# Minibinder edits against a SET domain lysine methyltransferase

The target is a SET domain-containing protein-lysine N-methyltransferase from Bacteroidota.

Target sequence: MQDTLYVKEVKGKGRGVFSSAPINAGEVVEACKLLVLKPADYDLASASCVINYSFYVDKDERIVGIATGFGSLYNHAAPANASHSIYKEDSRVDIIALRDIAADEEICINYHGEFDNPSTDWFVNRGLAYQP

Starting binder: SEAAKKKKNVALADKFFDYMSKHSRETLSEEAAEKGIAIFEAKRKAFLEKGLSKEDLEEFVQEVMRAYNRTKKEDGQDGISGPVAFDDDLQ

In silico complex, binder last:
Amino acid sequence: MQDTLYVKEVKGKGRGVFSSAPINAGEVVEACKLLVLKPADYDLASASCVINYSFYVDKDERIVGIATGFGSLYNHAAPANASHSIYKEDSRVDIIALRDIAADEEICINYHGEFDNPSTDWFVNRGLAYQP
Amino acid sequence: SEAAKKKKNVALADKFFDYMSKHSRETLSEEAAEKGIAIFEAKRKAFLEKGLSKEDLEEFVQEVMRAYNRTKKEDGQDGISGPVAFDDDLQ
Repeated sequence: MQDTLYVKEVKGKGRGVFSSAPINAGEVVEACKLLVLKPADYDLASASCVINYSFYVDKDERIVGIATGFGSLYNHAAPANASHSIYKEDSRVDIIALRDIAADEEICINYHGEFDNPSTDWFVNRGLAYQP
Repeated sequence: SEAAKKKKNVALADKFFDYMSKHSRETLSEEAAEKGIAIFEAKRKAFLEKGLSKEDLEEFVQEVMRAYNRTKKEDGQDGISGPVAFDDDLQ
């Protein structure tokens, strides 16, 4: 886990994740352990705000997890400056820089998978406005 | 120095290549992983033939990520995304 990460309010987007030091393209920003929910808890999480902070560990089996560290706090962008990678067997999501990220630049992922996916479905489906 | 910056960028590319190769083997079928890694190798070779600039490294990282995502779709794997999509995943 990188010691330079911090949280700051982002106008119109709530909390966001930043780094006090620059990050090079291709580097792992954070390796976040996942708190994996039992399958029996999936429907309860889906009926609450918890699902909004969850990553699919295995979509077909309806297995989701809550990222520790800063993992559930990264905001969405398209194109994003970072990507996420799920390691099912290690219950982990890694955040990887896709370009150089300047010190104090917000670190964002794409909620629809591919870093440049232009979809806004995540926000529309929740009745939220997307602010770029 | 310029030579030191290029050496650093090659090291970053190699580390990222190794990372994505391991990721592919853990998330894709054996056949798809081998296909994807061969594409990564071609992208790495092309990167090494360029100026090895920061911009070249960024392009390499993004091209490899796009290749992985394409290979994953061709392998029939569901995309793993950030926060769970609300409507399409509830049944």

All structures and binding changes here are computational predictions, unconfirmed by measurement.

## Helix contacts and the adjoining loop

Variant 1 puts Glu58Lys into the starting binder, the first parent, and predicted affinity falls sharply. Glu58, in helix 3, lies against target Arg99 and hydrogen-bonds to the backbone of target Asp100, despite their like charges. Lysine keeps only the Arg99 contact, the binder shifts, and binder Gly82 loses its bond to target His84. The backbone bond probably matters more than the nearby repulsion.

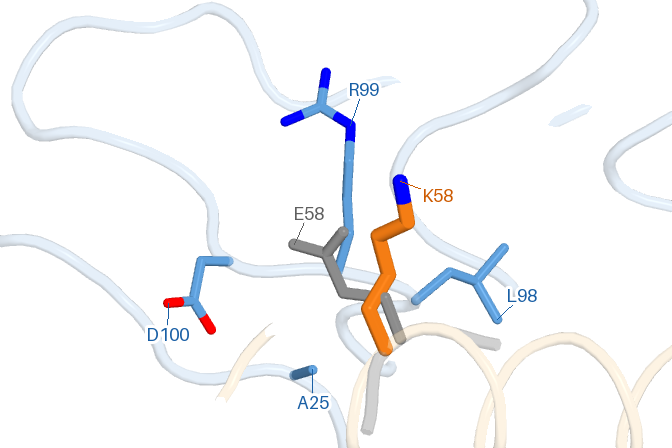
Glu58Lys, with the old side chain gray, the new one orange, and target residues including Arg99 and Asp100 blue. These views use one predicted model apiece and draw its polar contacts as dashes; the text goes by what most predictions agree on, which may be fewer bonds.

Variant 2 swaps in His23Tyr, in helix 1, leaving an equally good predicted binder. Both rings rest on target Ser85 and Tyr87. Tyrosine adds a hydrogen bond to the backbone of target Ile86 without evident benefit, and the parent stays.

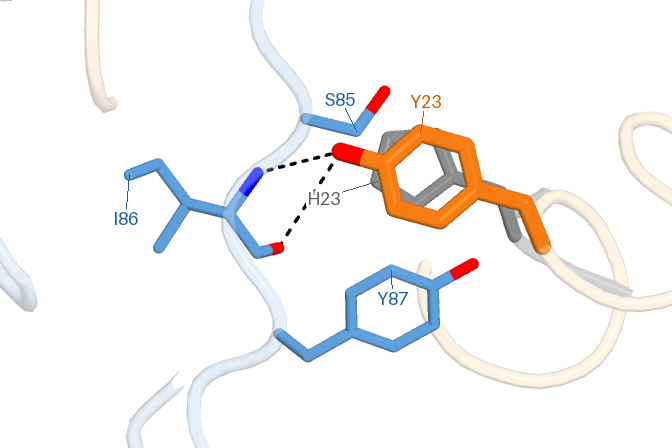
His23Tyr beside target Ser85, Ile86 and Tyr87.

Variant 3 incorporates Leu12Glu + His23Tyr + Arg66Ala + Asn69Arg, which greatly reduces computed affinity. Glu12 nearly abandons leucine's contacts with target Asn24 and Glu27, perhaps repelled by the latter. Ala66 gives up target Phe115 and a salt bridge to target Asp116. In the shifted complex, Tyr23 again bonds to target Ile86 and Arg69 bonds to target Ser83, apparently without compensating.

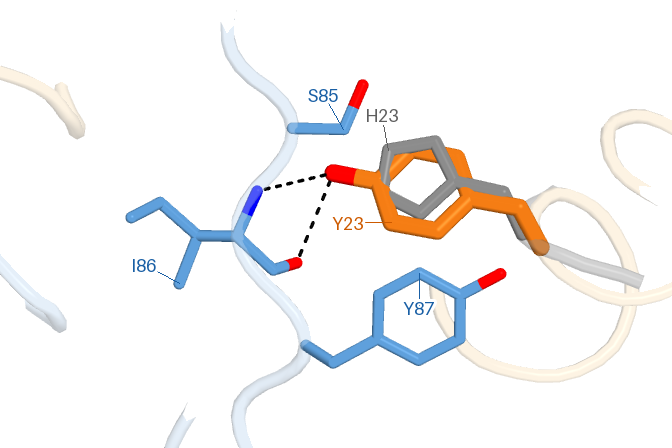
His23Tyr in variant 3, with target Ser85, Ile86 and Tyr87.

With Gly79Tyr in its loop, variant 4 is expected to bind much like the parent. Glycine only grazes target Lys59, and tyrosine finds no lasting partner, so the added ring appears to go unused.

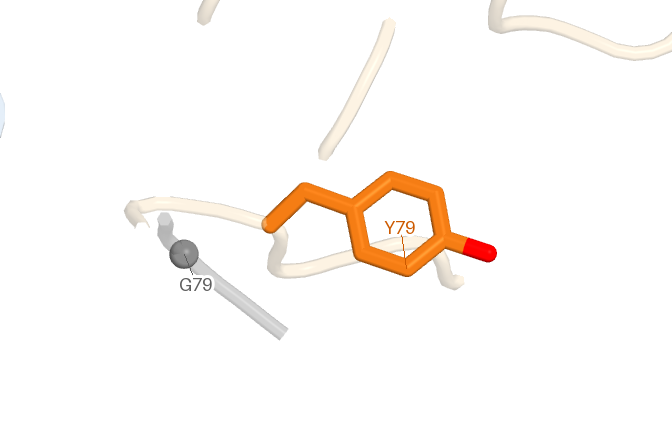
Gly79Tyr, with no target residue near enough to draw.

In variant 5, His23Leu improves modelled binding, and this design becomes the parent. Leucine touches the same target residues as histidine, Ser85 and Tyr87. An aliphatic side chain may suit this patch better than either polar ring, though the contacts alone do not explain the gain.

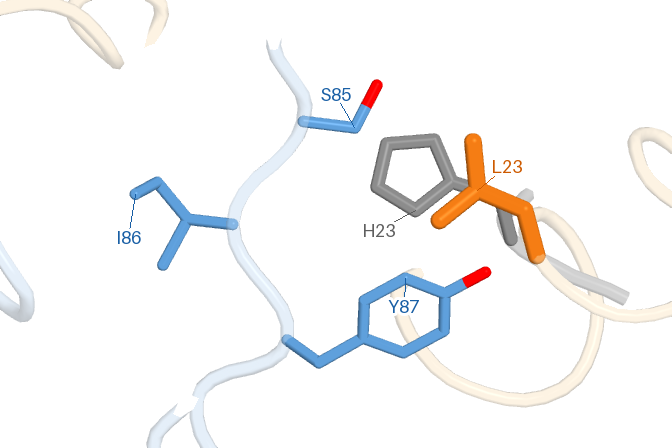
His23Leu against target Ser85, Ile86 and Tyr87.

The predicted effect of Asn69Arg, variant 6, is neutral. In helix 3, asparagine simply touches target Glu114. Arginine forms a salt bridge with it, reaches target Phe115 and bonds to the backbone of target Gly113. The cost of ordering and desolvating a long, charged side chain may offset these additions, and the edit is not kept.

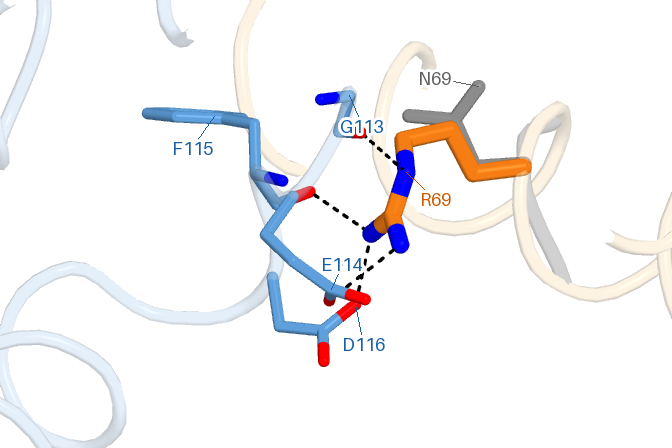
Asn69Arg near target Gly113, Glu114, Phe115 and Asp116.

## The binder loop and its helical neighbors

When Ala11Tyr + Leu23His + Leu52Lys + Ile80Leu enter variant 7, predicted affinity holds. Binder positions 11 and 52 have no stable target contact before or after, His23 keeps leucine's partners, and residue 80 moves from target Lys59 to Tyr56. Reverting position 23 carries no visible cost here, so another edit may compensate, or leucine's advantage may depend on context. The parent is retained.

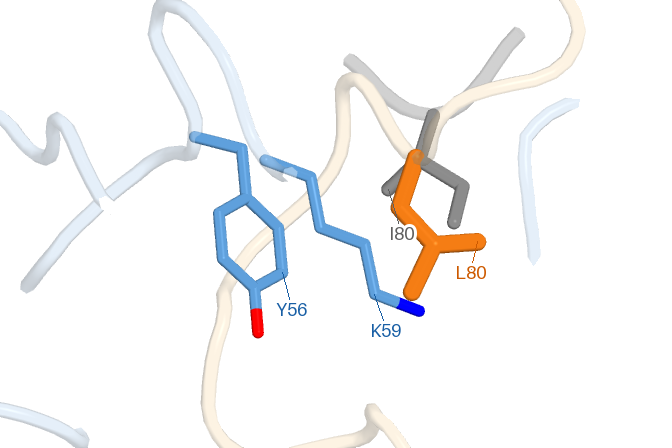
Ile80Leu with target Tyr56 and Lys59.

Swapping in Leu12His + Phe16Gln + Ser81Thr + Gly82Tyr makes variant 8 a far weaker predicted binder. No reliable binding mode emerges, so the new contacts are unknown. In the parent, Leu12 and Phe16 provide nonpolar packing, the latter on target Gly26 and Ile96, while the backbones of Ser81 and Gly82 bond to target His84. Disturbing either region could account for the loss.

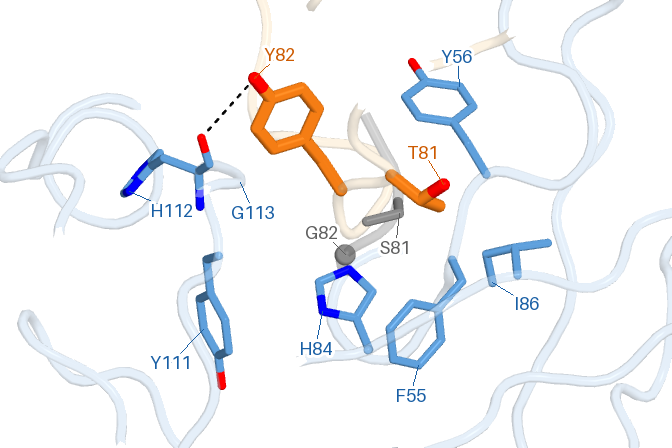
Gly82Tyr and Ser81Thr near target Phe55, Tyr56, His84 and Tyr111.

Incorporating Phe86Tyr in variant 9 does not appreciably alter computed affinity. The loop phenylalanine only skims target Tyr56 and Arg126. Tyrosine settles on target Phe123 as the binder repositions, but binder Ser81 loses its backbone bond to target His84, a possibly even trade.

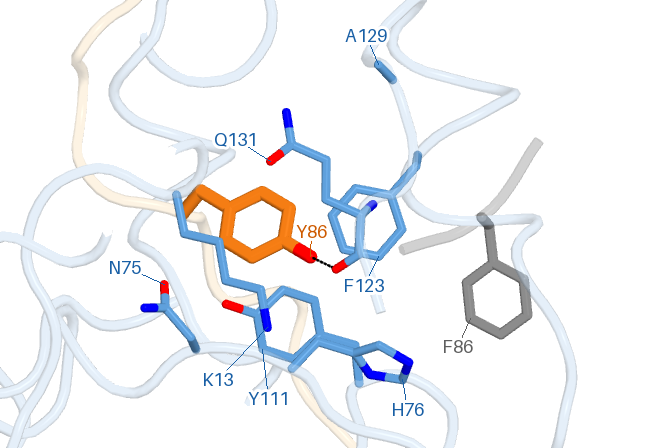
Phe86Tyr near target Tyr111 and Phe123, with the old binder overlaid on the new pose.

With Asp18Asn + Glu26Lys + Asn69Tyr + Phe86Tyr, variant 10 is also expected to match the parent. Position 18 stays off the interface. Lys26, in helix 1, keeps glutamate's contact with target Tyr87 and adds a salt bridge to target Asp90, while Tyr69 bonds to target Ser83 and Gly113. The binder shifts, Tyr86 now meets target Asn52, and the Ser81 backbone bond is again lost.

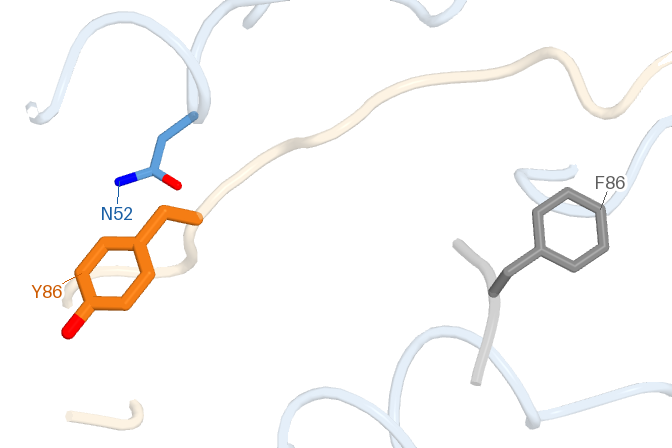
Phe86Tyr beside target Asn52, with the old binder superposed on the new pose.

In variant 11, Glu26Lys + Gly79Asn + Ile80Thr + Phe86Tyr improves modelled binding, and all four edits pass into the new parent. Lys26 again pairs with target Asp90. Where glycine had no partner, Asn79 hydrogen-bonds to target Asp58 and pairs backbones with target Lys59. Residue 80 moves from Lys59 to target Ile86, and Tyr86 only brushes target Asn125. Binder Arg66 gains a salt bridge to target Glu114, while Ser81 loses its backbone bond to target His84. Better loop anchoring is a plausible cause, since Lys26 and Tyr86 brought no net gain in variant 10, but no single edit can be credited.

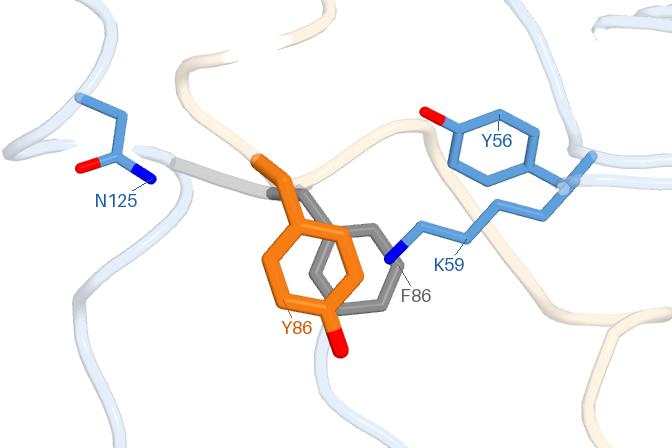
Phe86Tyr in variant 11, with target Tyr56, Lys59 and Asn125.

The predicted effect of Pro83Ile, variant 12, is negligible. Isoleucine keeps proline's packing on target Phe55, Ile109 and Tyr111 and adds target Trp122. It also forms a backbone bond with Tyr111, perhaps through the amide hydrogen that proline lacks. Binder Arg66 loses its bridge to target Glu114, however, and the parent stays.

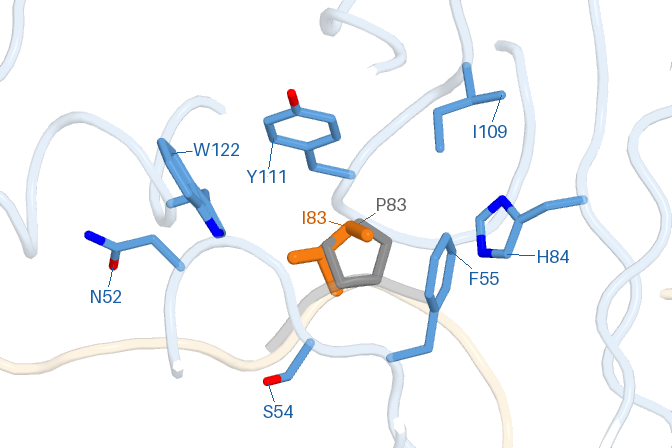
Pro83Ile among target Phe55, Ile109, Tyr111 and Trp122.

## Contacts spanning helix 1, helix 3 and the loop

When variant 13 takes on Leu23Tyr + Glu58Ile + Arg66Ile + Ala85Ile, predicted affinity falls. Tyr23 bonds to the backbone of target Ile86, and Ile85 turns a glancing contact with target Trp122 into packing. The helix 3 isoleucines still touch target Arg99 and Phe115, but cannot make the bond to target Asp100 or the bridges to target Glu114 and Asp116. Those polar losses may outweigh the additions.

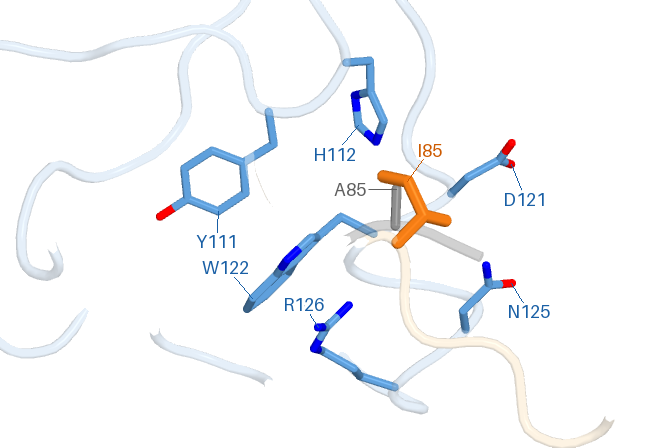
Ala85Ile near target Trp122, Asn125 and Arg126.

Swapping in Tyr19Phe + Leu57Met + Gly82Glu + Tyr86Gly leaves variant 14 a much weaker predicted binder. Without its hydroxyl, residue 19 in helix 1 loses hydrogen bonds to target Tyr87 and Asp94. Glu82 gains a salt bridge to target Lys59 but loses glycine's bond to target His84. Met57 still touches target Ala25, and position 86 stays marginal. Binder Lys54 and Arg66 also each lose a salt bridge. The edits at 19 and 82 are the likeliest causes, though neither is tested alone.

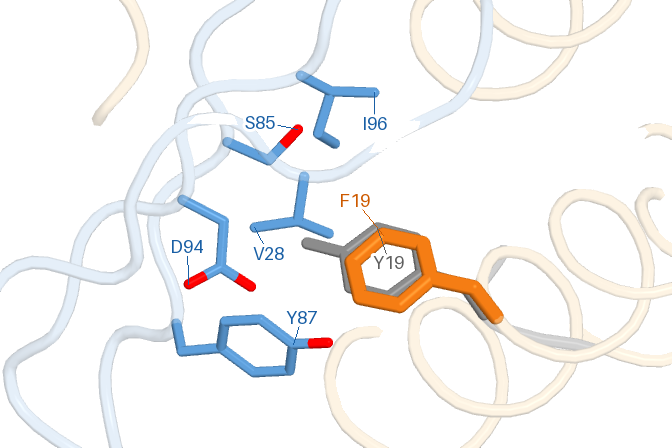
Tyr19Phe with target Val28, Tyr87, Asp94 and Ile96.

Incorporating Arg66Asp + Asn79Ser + Pro83Ala + Tyr86Lys in variant 15 reduces computed affinity. Asp66 leaves the acidic patch that arginine engaged, as charge repulsion would suggest, and Ser79 loses both of asparagine's bonds. Ala83 trades target Ile109 for His84, and Lys86 reaches target Asn75 and Tyr111. The shifted binder gains other loop contacts, but its Gln62 disengages from target Leu98 and Phe115.

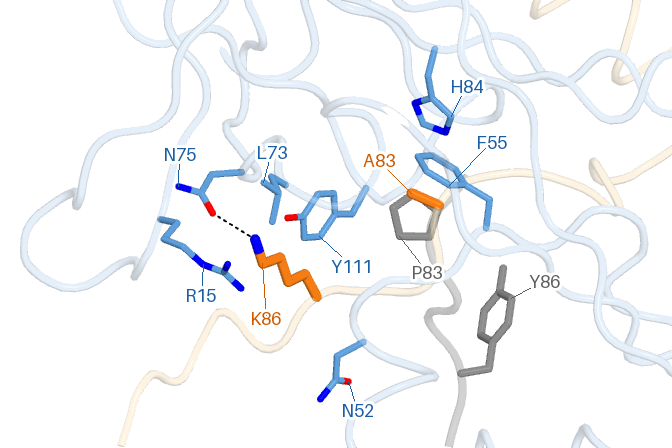
Pro83Ala and Tyr86Lys near target Phe55, Asn75, His84 and Tyr111.

With Arg66Lys, variant 16 is expected to bind about as well as the parent, which is retained. Lysine preserves the contact with target Phe115 and the bridge to target Asp116. The bridge to target Glu114 goes, but binder Asn69 hydrogen-bonds to that residue instead. Positive charge thus seems more important here than arginine's particular shape.

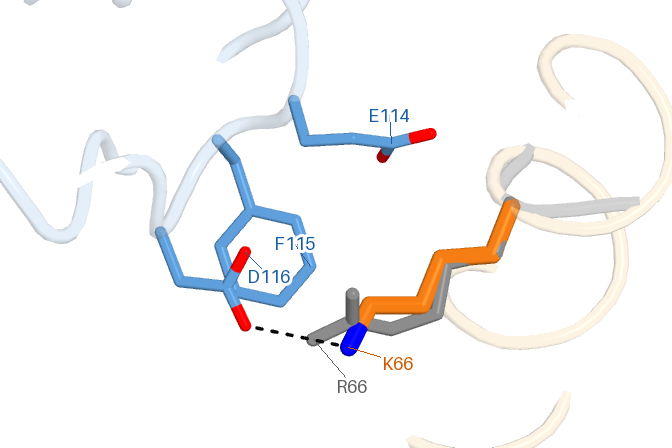
Arg66Lys beside target Glu114, Phe115 and Asp116.

In variant 17, Phe16Asn + Glu58Lys + Val61Ile + Gln62Asn greatly weakens modelled binding, and the binder cannot be placed with confidence. Glu58Lys was already damaging alone. In addition, Asn16 removes the ring that covered target Gly26 and Ile96, Ile61 adds bulk where valine met target Ala25, Gly26 and Leu98, and Asn62 may be too short for glutamine's bond to the Leu98 backbone. Their separate effects are unknown.

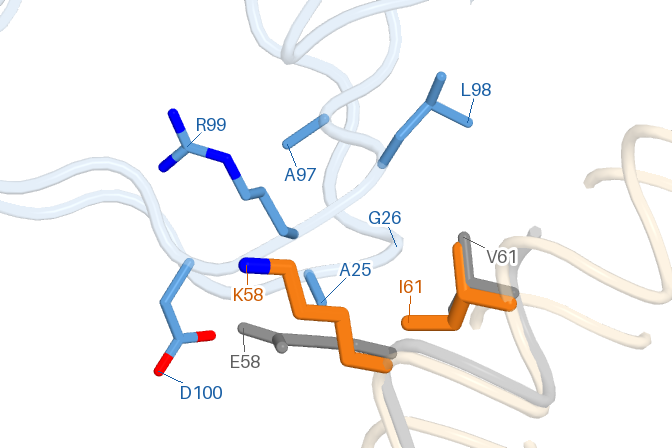
Val61Ile and Glu58Lys near target Ala25, Leu98, Arg99 and Asp100, with the variant overlaid on the earlier design's pose.

The predicted effect of Phe16Leu + Gln62Leu + Asn79Ser + Asp89Ser, variant 18, is strongly unfavorable. Leu16 keeps target Gly26 but no longer reaches Ile96. Leu62 loses the bond to target Leu98 and the contact with Phe115. Ser79 keeps the backbone pairing with target Lys59 but not the bond to Asp58, and position 89 has no stable partner either way. Binder Tyr19, Met65 and Arg66 also lose contacts, suggesting that both helices loosen.

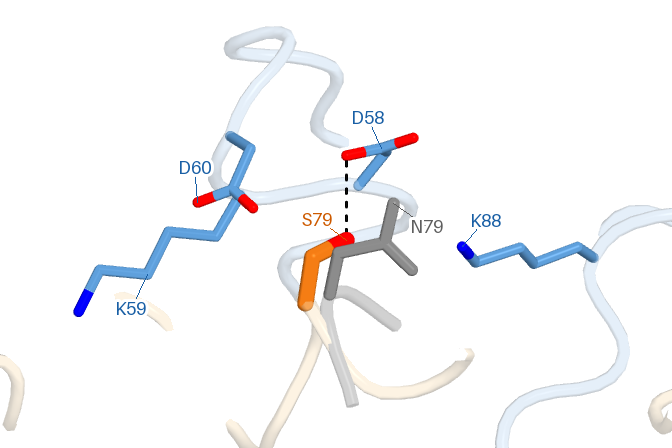
Asn79Ser near target Asp58, Lys59, Asp60 and Lys88.

When Lys26Met + Arg66Tyr + Pro83Leu + Ala85Leu go into variant 19, predicted affinity drops. Met26 and Tyr66 still touch the target but forfeit the salt bridges to its Asp90, Glu114 and Asp116. Leu83 gains a backbone bond to target Tyr111 while losing Ile109, and Leu85 meets target Asn52. The binder shifts, and its Val84 loses backbone bonds to target Trp122 and Arg126. New polar contacts from binder Asn69 and Lys72 apparently do not make up the difference.

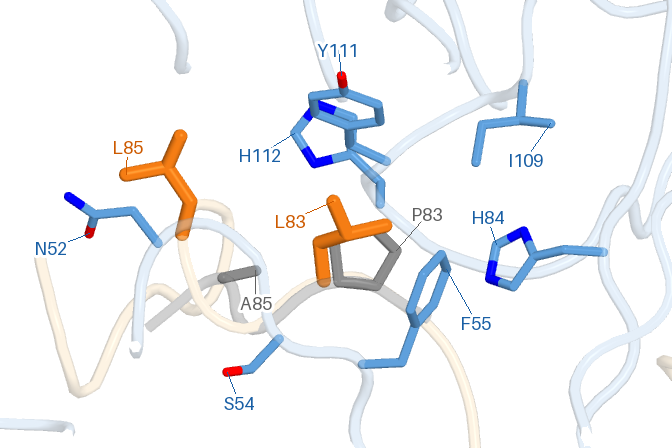
Pro83Leu and Ala85Leu near target Asn52, Phe55, Ile109 and Tyr111.

## The complete interface

The best design is variant 11, carrying His23Leu + Glu26Lys + Gly79Asn + Ile80Thr + Phe86Tyr. It is predicted to bind better than the starting design, with a confidently modelled interface.

Final binder: SEAAKKKKNVALADKFFDYMSKLSRKTLSEEAAEKGIAIFEAKRKAFLEKGLSKEDLEEFVQEVMRAYNRTKKEDGQDNTSGPVAYDDDLQ

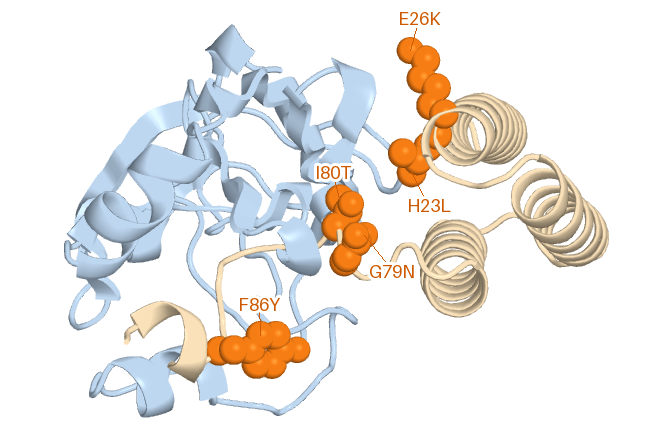
The final complex, with the target pale blue, the binder pale orange, and side chains that differ from the start as orange spheres.

In binder helix 1, the predictions favor nonpolar Leu12 and aromatic Phe16 over target Asn24, Gly26 and Ile96, and Tyr19 with its hydroxyl bonded to target Tyr87 and Asp94. Support for these comes from combined edits. Leucine at 23 is the only edit that improves predicted binding alone, and Lys26 complements target Asp90.

In helix 3, they favor Glu58 and Gln62 bonding to the target backbone at Asp100 and Leu98, and arginine or lysine at 66, facing target Glu114 and Asp116.

In the loop, they favor Asn79 beside target Asp58, glycine at 82, and proline or isoleucine at 83 against target Phe55, Ile109 and Tyr111. Binder Val84, never edited, packs among target Ile51, Phe55, Tyr56 and Val64.

The predictions argue against lysine at 58 and, less directly, against removing the ring at 16, the hydroxyl at 19 or the positive charge at 66, or enlarging Gly82. Extra contacts at 23, 69 and 83 bring no computed gain by themselves, so preserving the existing hydrogen bonds and nonpolar packing appears to matter more than adding new ones.